# Side-chain recognition between a minibinder and a GDSL esterase/lipase

The target was a GDSL esterase/lipase from Pooideae, possibly a single domain of the enzyme.

Target sequence: MQGMYELGARRMLVAGLPPVGCLPLQLTMAELRQPSRPQGCIAEQNAAAVSYNAKLQRMLAELQSRSPGARAVYADIYSPLKDMVDHPGKYGFVEASKGCCGTGLLEMGPLCTDMVPTCAKPSEFMFWDSVHPTQATYKAVAEHFIQANILRFDN

Starting binder, 66 residues: MKEALVFIDVYFSDQRHGTPVVVVVLLDEDTDEESLDRIVKLLIKELNDAGDGEFTFEPREVVELN

Backbone model:
Amino acid sequence: MQGMYELGARRMLVAGLPPVGCLPLQLTMAELRQPSRPQGCIAEQNAAAVSYNAKLQRMLAELQSRSPGARAVYADIYSPLKDMVDHPGKYGFVEASKGCCGTGLLEMGPLCTDMVPTCAKPSEFMFWDSVHPTQATYKAVAEHFIQANILRFDN
Amino acid sequence: MKEALVFIDVYFSDQRHGTPVVVVVLLDEDTDEESLDRIVKLLIKELNDAGDGEFTFEPREVVELN
């Protein structure tokens, strides 16, 4: 962190992890391993993300205390994304566990070409593919992120 | 100050595909591209240290804003 300040970094807004246990890829892999598993996000993976986010916040606080000329701000993306998974209708989503691309179960990146079928209404899907949010999701997170960023920078 | 967006792919354990997160960095106006590259490398190292083998972070793209 001190080296980054010496190189010219003055302020950082550092996003934590999303609820990784809610990603369609992770749900699909878990179901393949254990078909009888309960519906819903993978609690152990989400707990790992929360644990990491706590470590990240401590690291950013330590940086802040040792570098009074710099500002390192934690951005909570976990909470809004988890709320979208738990209450998809609140955000206009009808699907929050599968991607819009293909079957929505495993597709990602290179597999989502123009030749692969996509869902009829991407704005109603939380995920574009098995690991990436849709544009609608990015916009909702960005709005929350900008609001949190403003408050943290002002403080 | 000038702004840079650092797009980072996060991998859970042994997964081959990552999910994106972003870091916004405000820089001195005179920060050159080489210094920004070094900032990103230091940032990624810190994130990987905190991930402790459970989460791995790789830079995907750095975008400077006008």

All structures and effects on binding described here were computed predictions, and none was measured.

## The loop after the helix and the second strand

The first variant swapped the binder's Ile39 to Met and Phe55 to Met. All told, it was predicted to bind far more weakly than the starting design, which remained the running best. On the helix, Met39 kept the isoleucine's contacts with target Met4, Leu7 and Ala9. In the loop, Phe55 had nestled among target Leu17, Val20, Ala48, Ala49 and Tyr52, whereas Met55 found no steady partner.

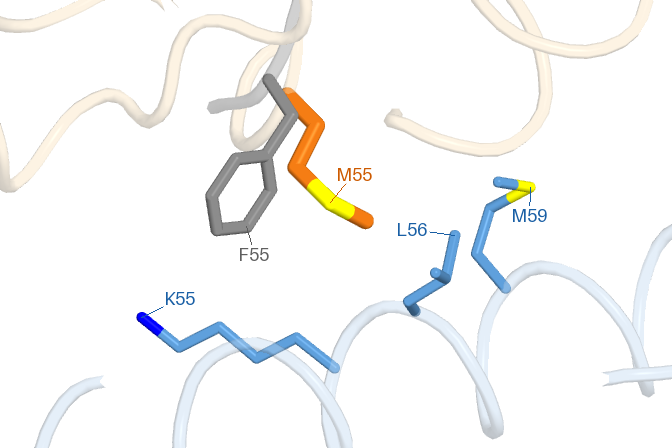
Phe55 to Met near target Lys55, Leu56 and Met59, with the old binder laid onto the new pose, the old side chain gray, the new one orange and target residues blue. Throughout, dashed lines are the polar contacts of just the one model drawn; the discussion ignores those that don't recur across predictions.

With Phe55 to Met alone, the binder's predicted hold loosened. Methionine kept only target Tyr52, and the binder's Phe12, His17 and Pro20 also lost contacts. A flexible chain probably could not fill this hydrophobic site as a broad, rigid ring had.

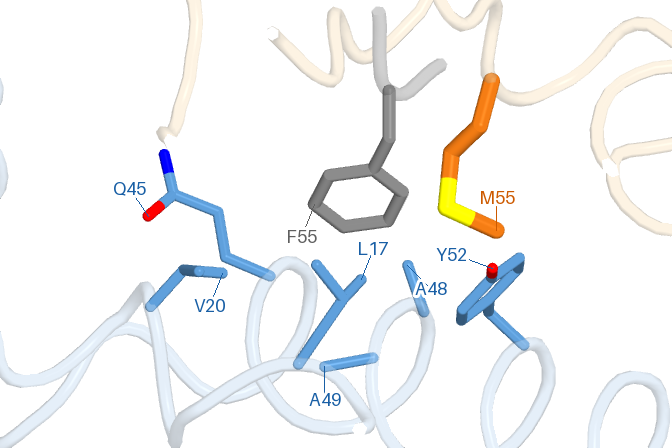
Phe55 to Met, with target Leu17, Val20, Gln45, Ala48, Ala49 and Tyr52.

The Val24 to Ile variant was built from the running best and was modelled as neither stronger nor weaker. Both residues, on the binder's second strand, lay against target Leu13 and hydrogen-bonded to it backbone to backbone. The extra carbon found no new partner.

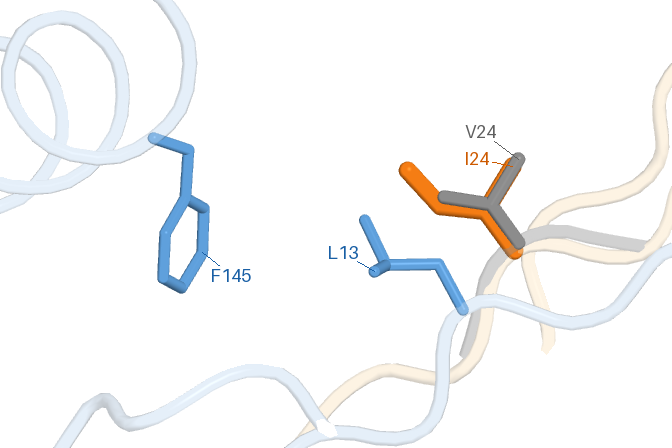
Val24 to Ile, with target Leu13 and Phe145.

Predicted binding by the variant with Glu46 to Asp and Glu54 to Asp resembled that of the running best. On the helix, the shorter Asp46 kept target Met59 but lost Met1, while in the loop Asp54 gave up a glancing contact with target Ala48. Neither lost contact seemed to matter much.

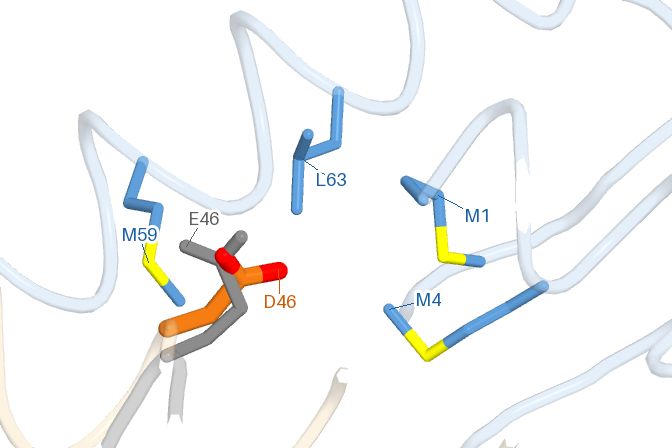
Glu46 to Asp, with target Met1, Met4, Met59 and Leu63.

As far as predicted binding went, Glu54 to Lys was beneficial, and this variant became the running best. Lysine only grazed target Ala48, as glutamate had, but the binder's nearby Asp52 gained a salt bridge with target Lys55. The charge reversal may have acted indirectly, helping an acidic loop settle against the target.

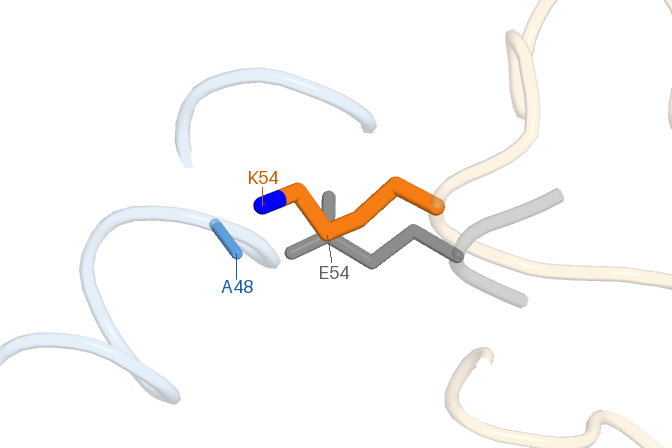
Glu54 to Lys, with target Ala48.

All told, the Lys54 to His variant was expected to bind more weakly, and lysine stayed. Histidine, shorter and mostly uncharged, made no steady contact, even with target Ala48. So faint a contact explained little, and the missing positive charge may have mattered more.

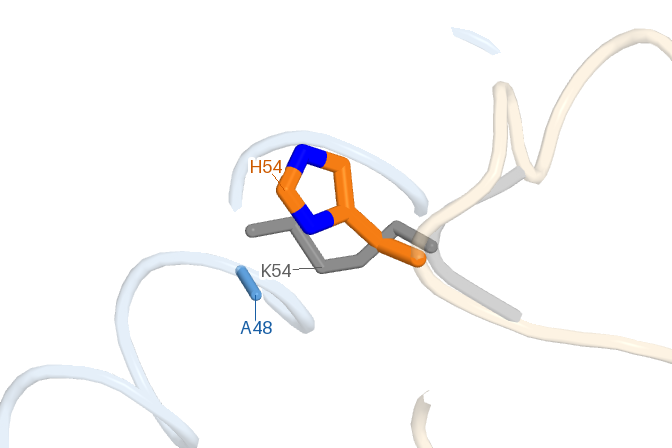
Lys54 to His, with target Ala48.

With Val21 to Leu and Lys54 to Asp, the modelled hold loosened. On the strand, Val21 had brushed target Gly16 and Pro18, and leucine brushed Ala15 and Gly16 instead. Asp54 traded one faint contact, target Ala48, for another, Lys55. The binder's Thr19 gained target Pro18 but lost a hydrogen bond to the Val131 backbone. The result fitted a preference for lysine at 54, though the two swaps could not be separated.

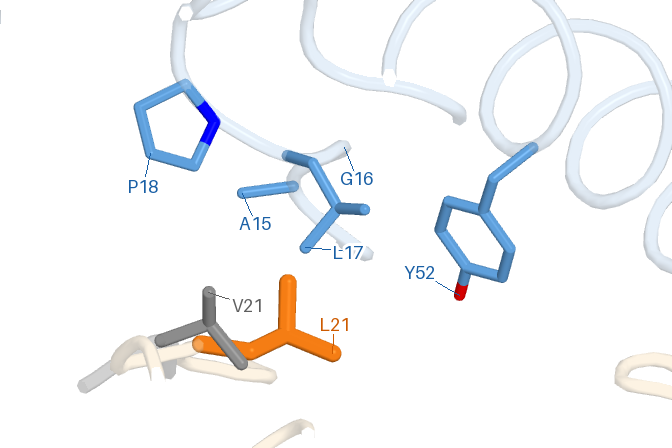
Val21 to Leu, with target Ala15, Gly16, Leu17, Pro18 and Tyr52.

## The helix face and neighbouring contacts

The variant with Ile39 to Arg and Leu42 to Gln was neither stronger nor weaker in the predictions, and was not kept. Arg39 retained target Leu7 and Ala9 but lost Met4, while Gln42 added Leu7 to the leucine's Gly3 and Met4. The binder shifted, gaining some contacts elsewhere and losing others. The methylene groups of these polar chains may have stood in for the hydrophobic residues.

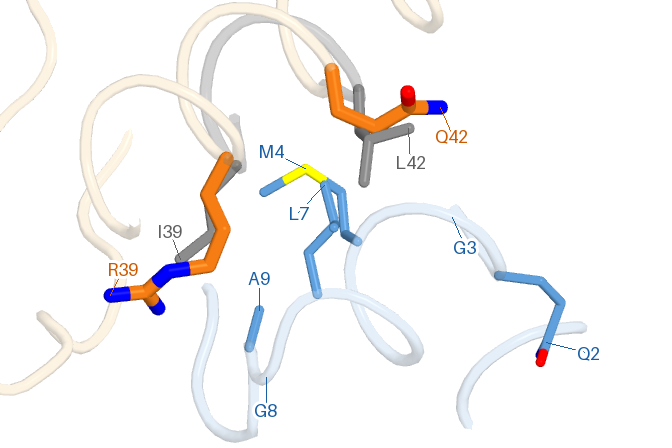
Ile39 to Arg and Leu42 to Gln, with target Gln2, Gly3, Met4, Leu7, Gly8 and Ala9.

Computed binding by the variant with Lys54 to Glu and Phe55 to Ser trailed far behind that of the running best. Glu54 had no steady contact, and of the ring's five target partners, the small, polar serine only grazed Tyr52. The binder's His17 and Thr19 lost contacts too. Emptying the hydrophobic site was a likely cause, compounded by reversal of the favourable swap at 54.

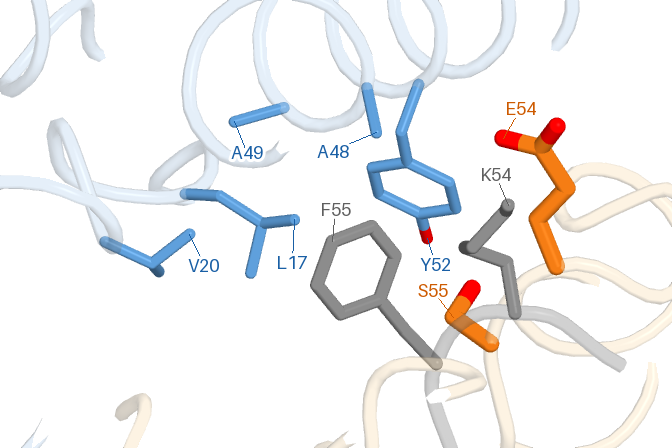
Phe55 to Ser and Lys54 to Glu, with target Leu17, Val20, Ala48, Ala49 and Tyr52.

For predicted binding, Val23 to Met was detrimental. Methionine still lay against target Val14, but the neighbouring binder residue, Val22, lost its backbone hydrogen bond with target Ala15. Compact, beta-branched valine favours an extended backbone, and the longer chain may have disturbed the strand pairing.

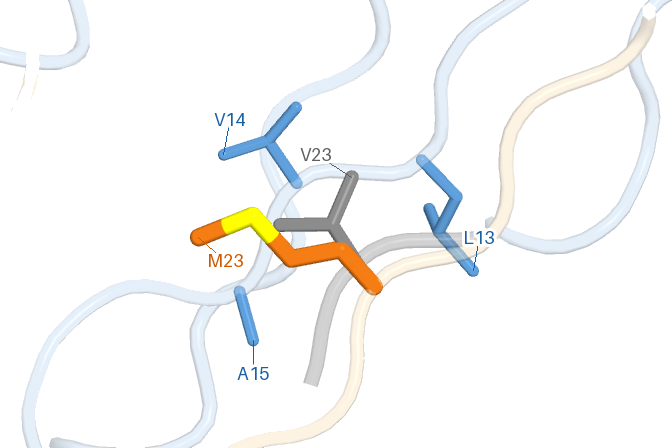
Val23 to Met, with target Leu13, Val14 and Ala15.

All told, the Arg38 to Gln variant was predicted to bind no differently. Arginine had rested on target Leu7 from the binder's helix, and glutamine scarcely reached it. Neither that contact nor the charge appeared important.

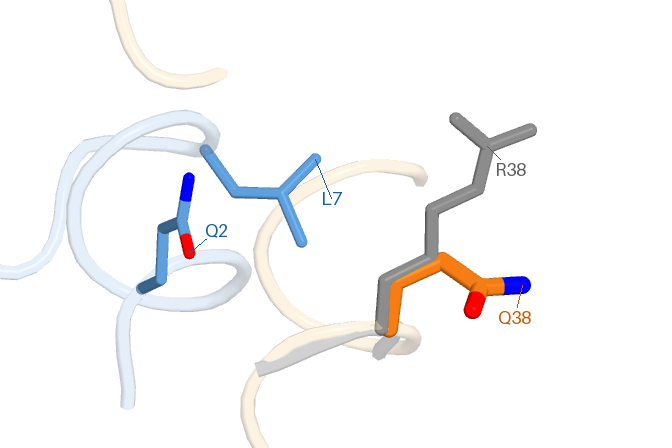
Arg38 to Gln, with target Gln2 and Leu7.

## The far end of the second strand

With Leu26 to Phe, the computed hold was essentially unchanged. Like leucine, the ring lay against target Arg11 and Phe153, and the backbone hydrogen bonds to Arg10 and Arg11 persisted. The larger side chain reached nothing new.

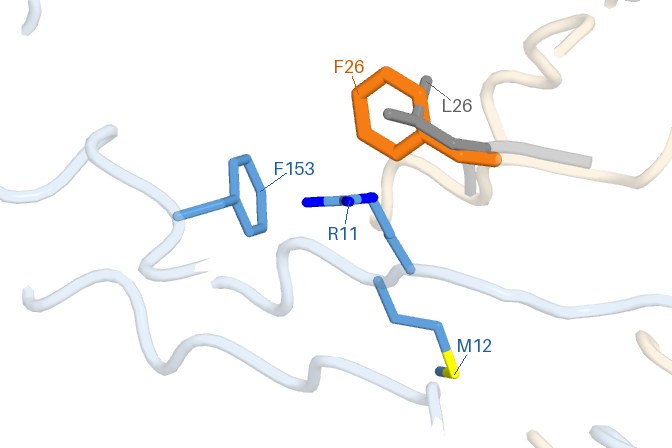
Leu26 to Phe, with target Arg11, Met12 and Phe153.

The variant with Val24 to Ile and Leu26 to Glu was modelled as neither stronger nor weaker, so the running best stood. Both positions kept their contacts, and Glu26 added a salt bridge with target Arg11, while the binder's Thr19 lost its hydrogen bond to target Val131. These changes may have cancelled, or the salt bridge may barely have repaid the cost of stripping water from its charges.

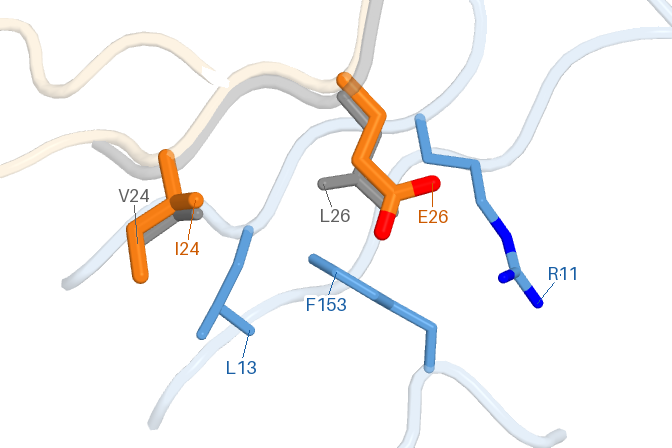
Leu26 to Glu and Val24 to Ile, with target Arg11, Leu13 and Phe153.

## The helix and outlying positions

Predicted binding by the variant with His17 to Asp and Ala50 to Ile surpassed that of the running best, and both swaps were carried forward. On the helix, Ala50 had reached only target Tyr52, whereas isoleucine also met Lys55, Leu56 and Met59. In its loop, Asp17 kept target Met108 but lost Leu25. The binder's Phe12 and Gln15 gained contacts, and its Asp52 lost the salt bridge. Fuller hydrophobic packing at 50 was a plausible cause, although neither swap was tried alone.

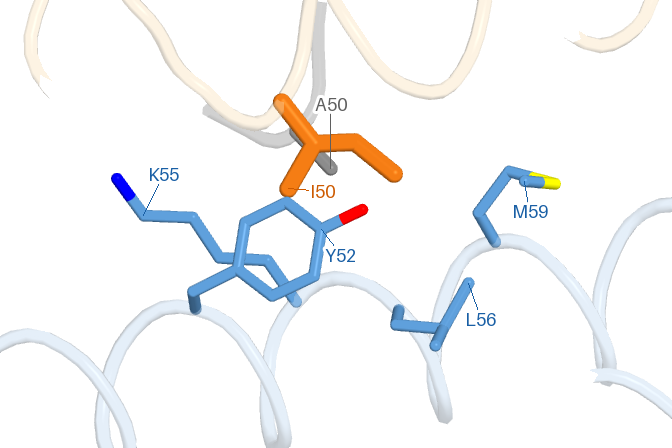
Ala50 to Ile, with target Tyr52, Lys55, Leu56 and Met59.

As far as modelled binding went, Leu47 to Asn with Glu64 to Pro was severely detrimental. The helix's Leu47 had lightly touched target Tyr52, Leu56 and Met59, but asparagine met Leu63 as the binder moved and its Met1, Val10 and Phe12 lost contacts. Position 64, on the third strand, had no steady target contact before or after. Either swap could have unsettled the binder's own fold, asparagine by replacing a hydrophobic residue or proline by removing a backbone hydrogen-bond donor.

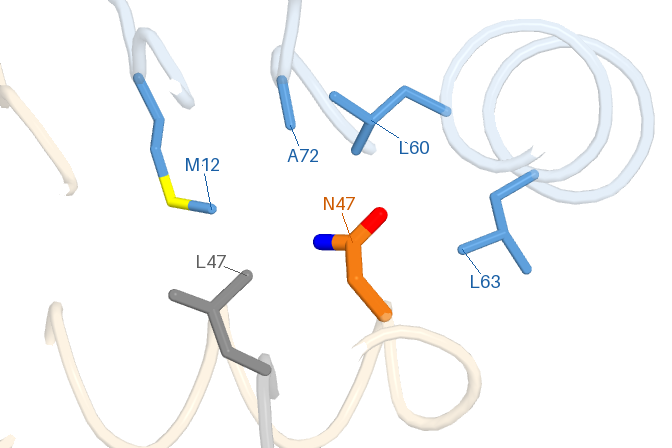
Leu47 to Asn, with the old binder laid onto the new pose, near target Met12, Leu60, Leu63 and Ala72.

All told, the variant with Glu3 to Tyr and Leu42 to Ala was expected to bind no differently, and was not kept. Neither residue at position 3, on the first strand, steadily touched the target. Ala42 kept target Met4 but lost Gly3, and the binder's Gln15 lost target Val131. The leucine's bulk seemed dispensable.

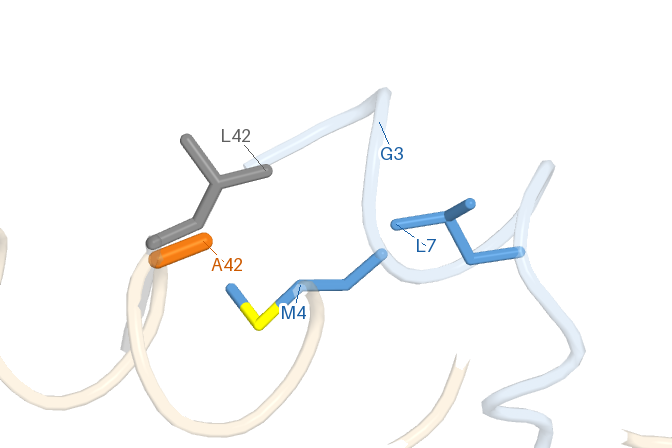
Leu42 to Ala, with target Gly3, Met4 and Leu7.

## What the target wanted from a binder

The best design overall carried Glu54 to Lys, His17 to Asp and Ala50 to Ile. It had a confidently modelled interface and was predicted to bind more strongly than the start.

Final sequence: MKEALVFIDVYFSDQRDGTPVVVVVLLDEDTDEESLDRIVKLLIKELNDIGDGKFTFEPREVVELN

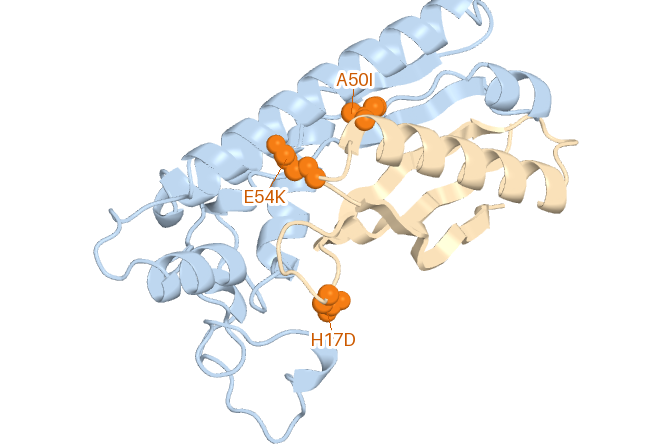
The whole final complex, with the target pale blue, the binder pale orange and side chains that differed from the start as orange spheres.

The predictions favoured a binder strand paired with the target's own, through backbone hydrogen bonds from Val22, Val24, Leu26 and Asp28, with compact valine at 23. They also favoured hydrophobic cover around target Tyr52: an aromatic ring at binder position 55 and, probably, a bulky aliphatic residue at 50, the latter tested only together with Asp17. Lysine was the preferred residue at 54, despite making little direct contact.

Binder positions 24, 26, 38, 39, 42 and 46 accepted the alternatives tried with little predicted change, apart from Met39, whose effect was not isolated. The predictions argued against methionine or serine in place of Phe55, methionine at 23, giving up Lys54, and combining a polar residue at 47 with proline at 64.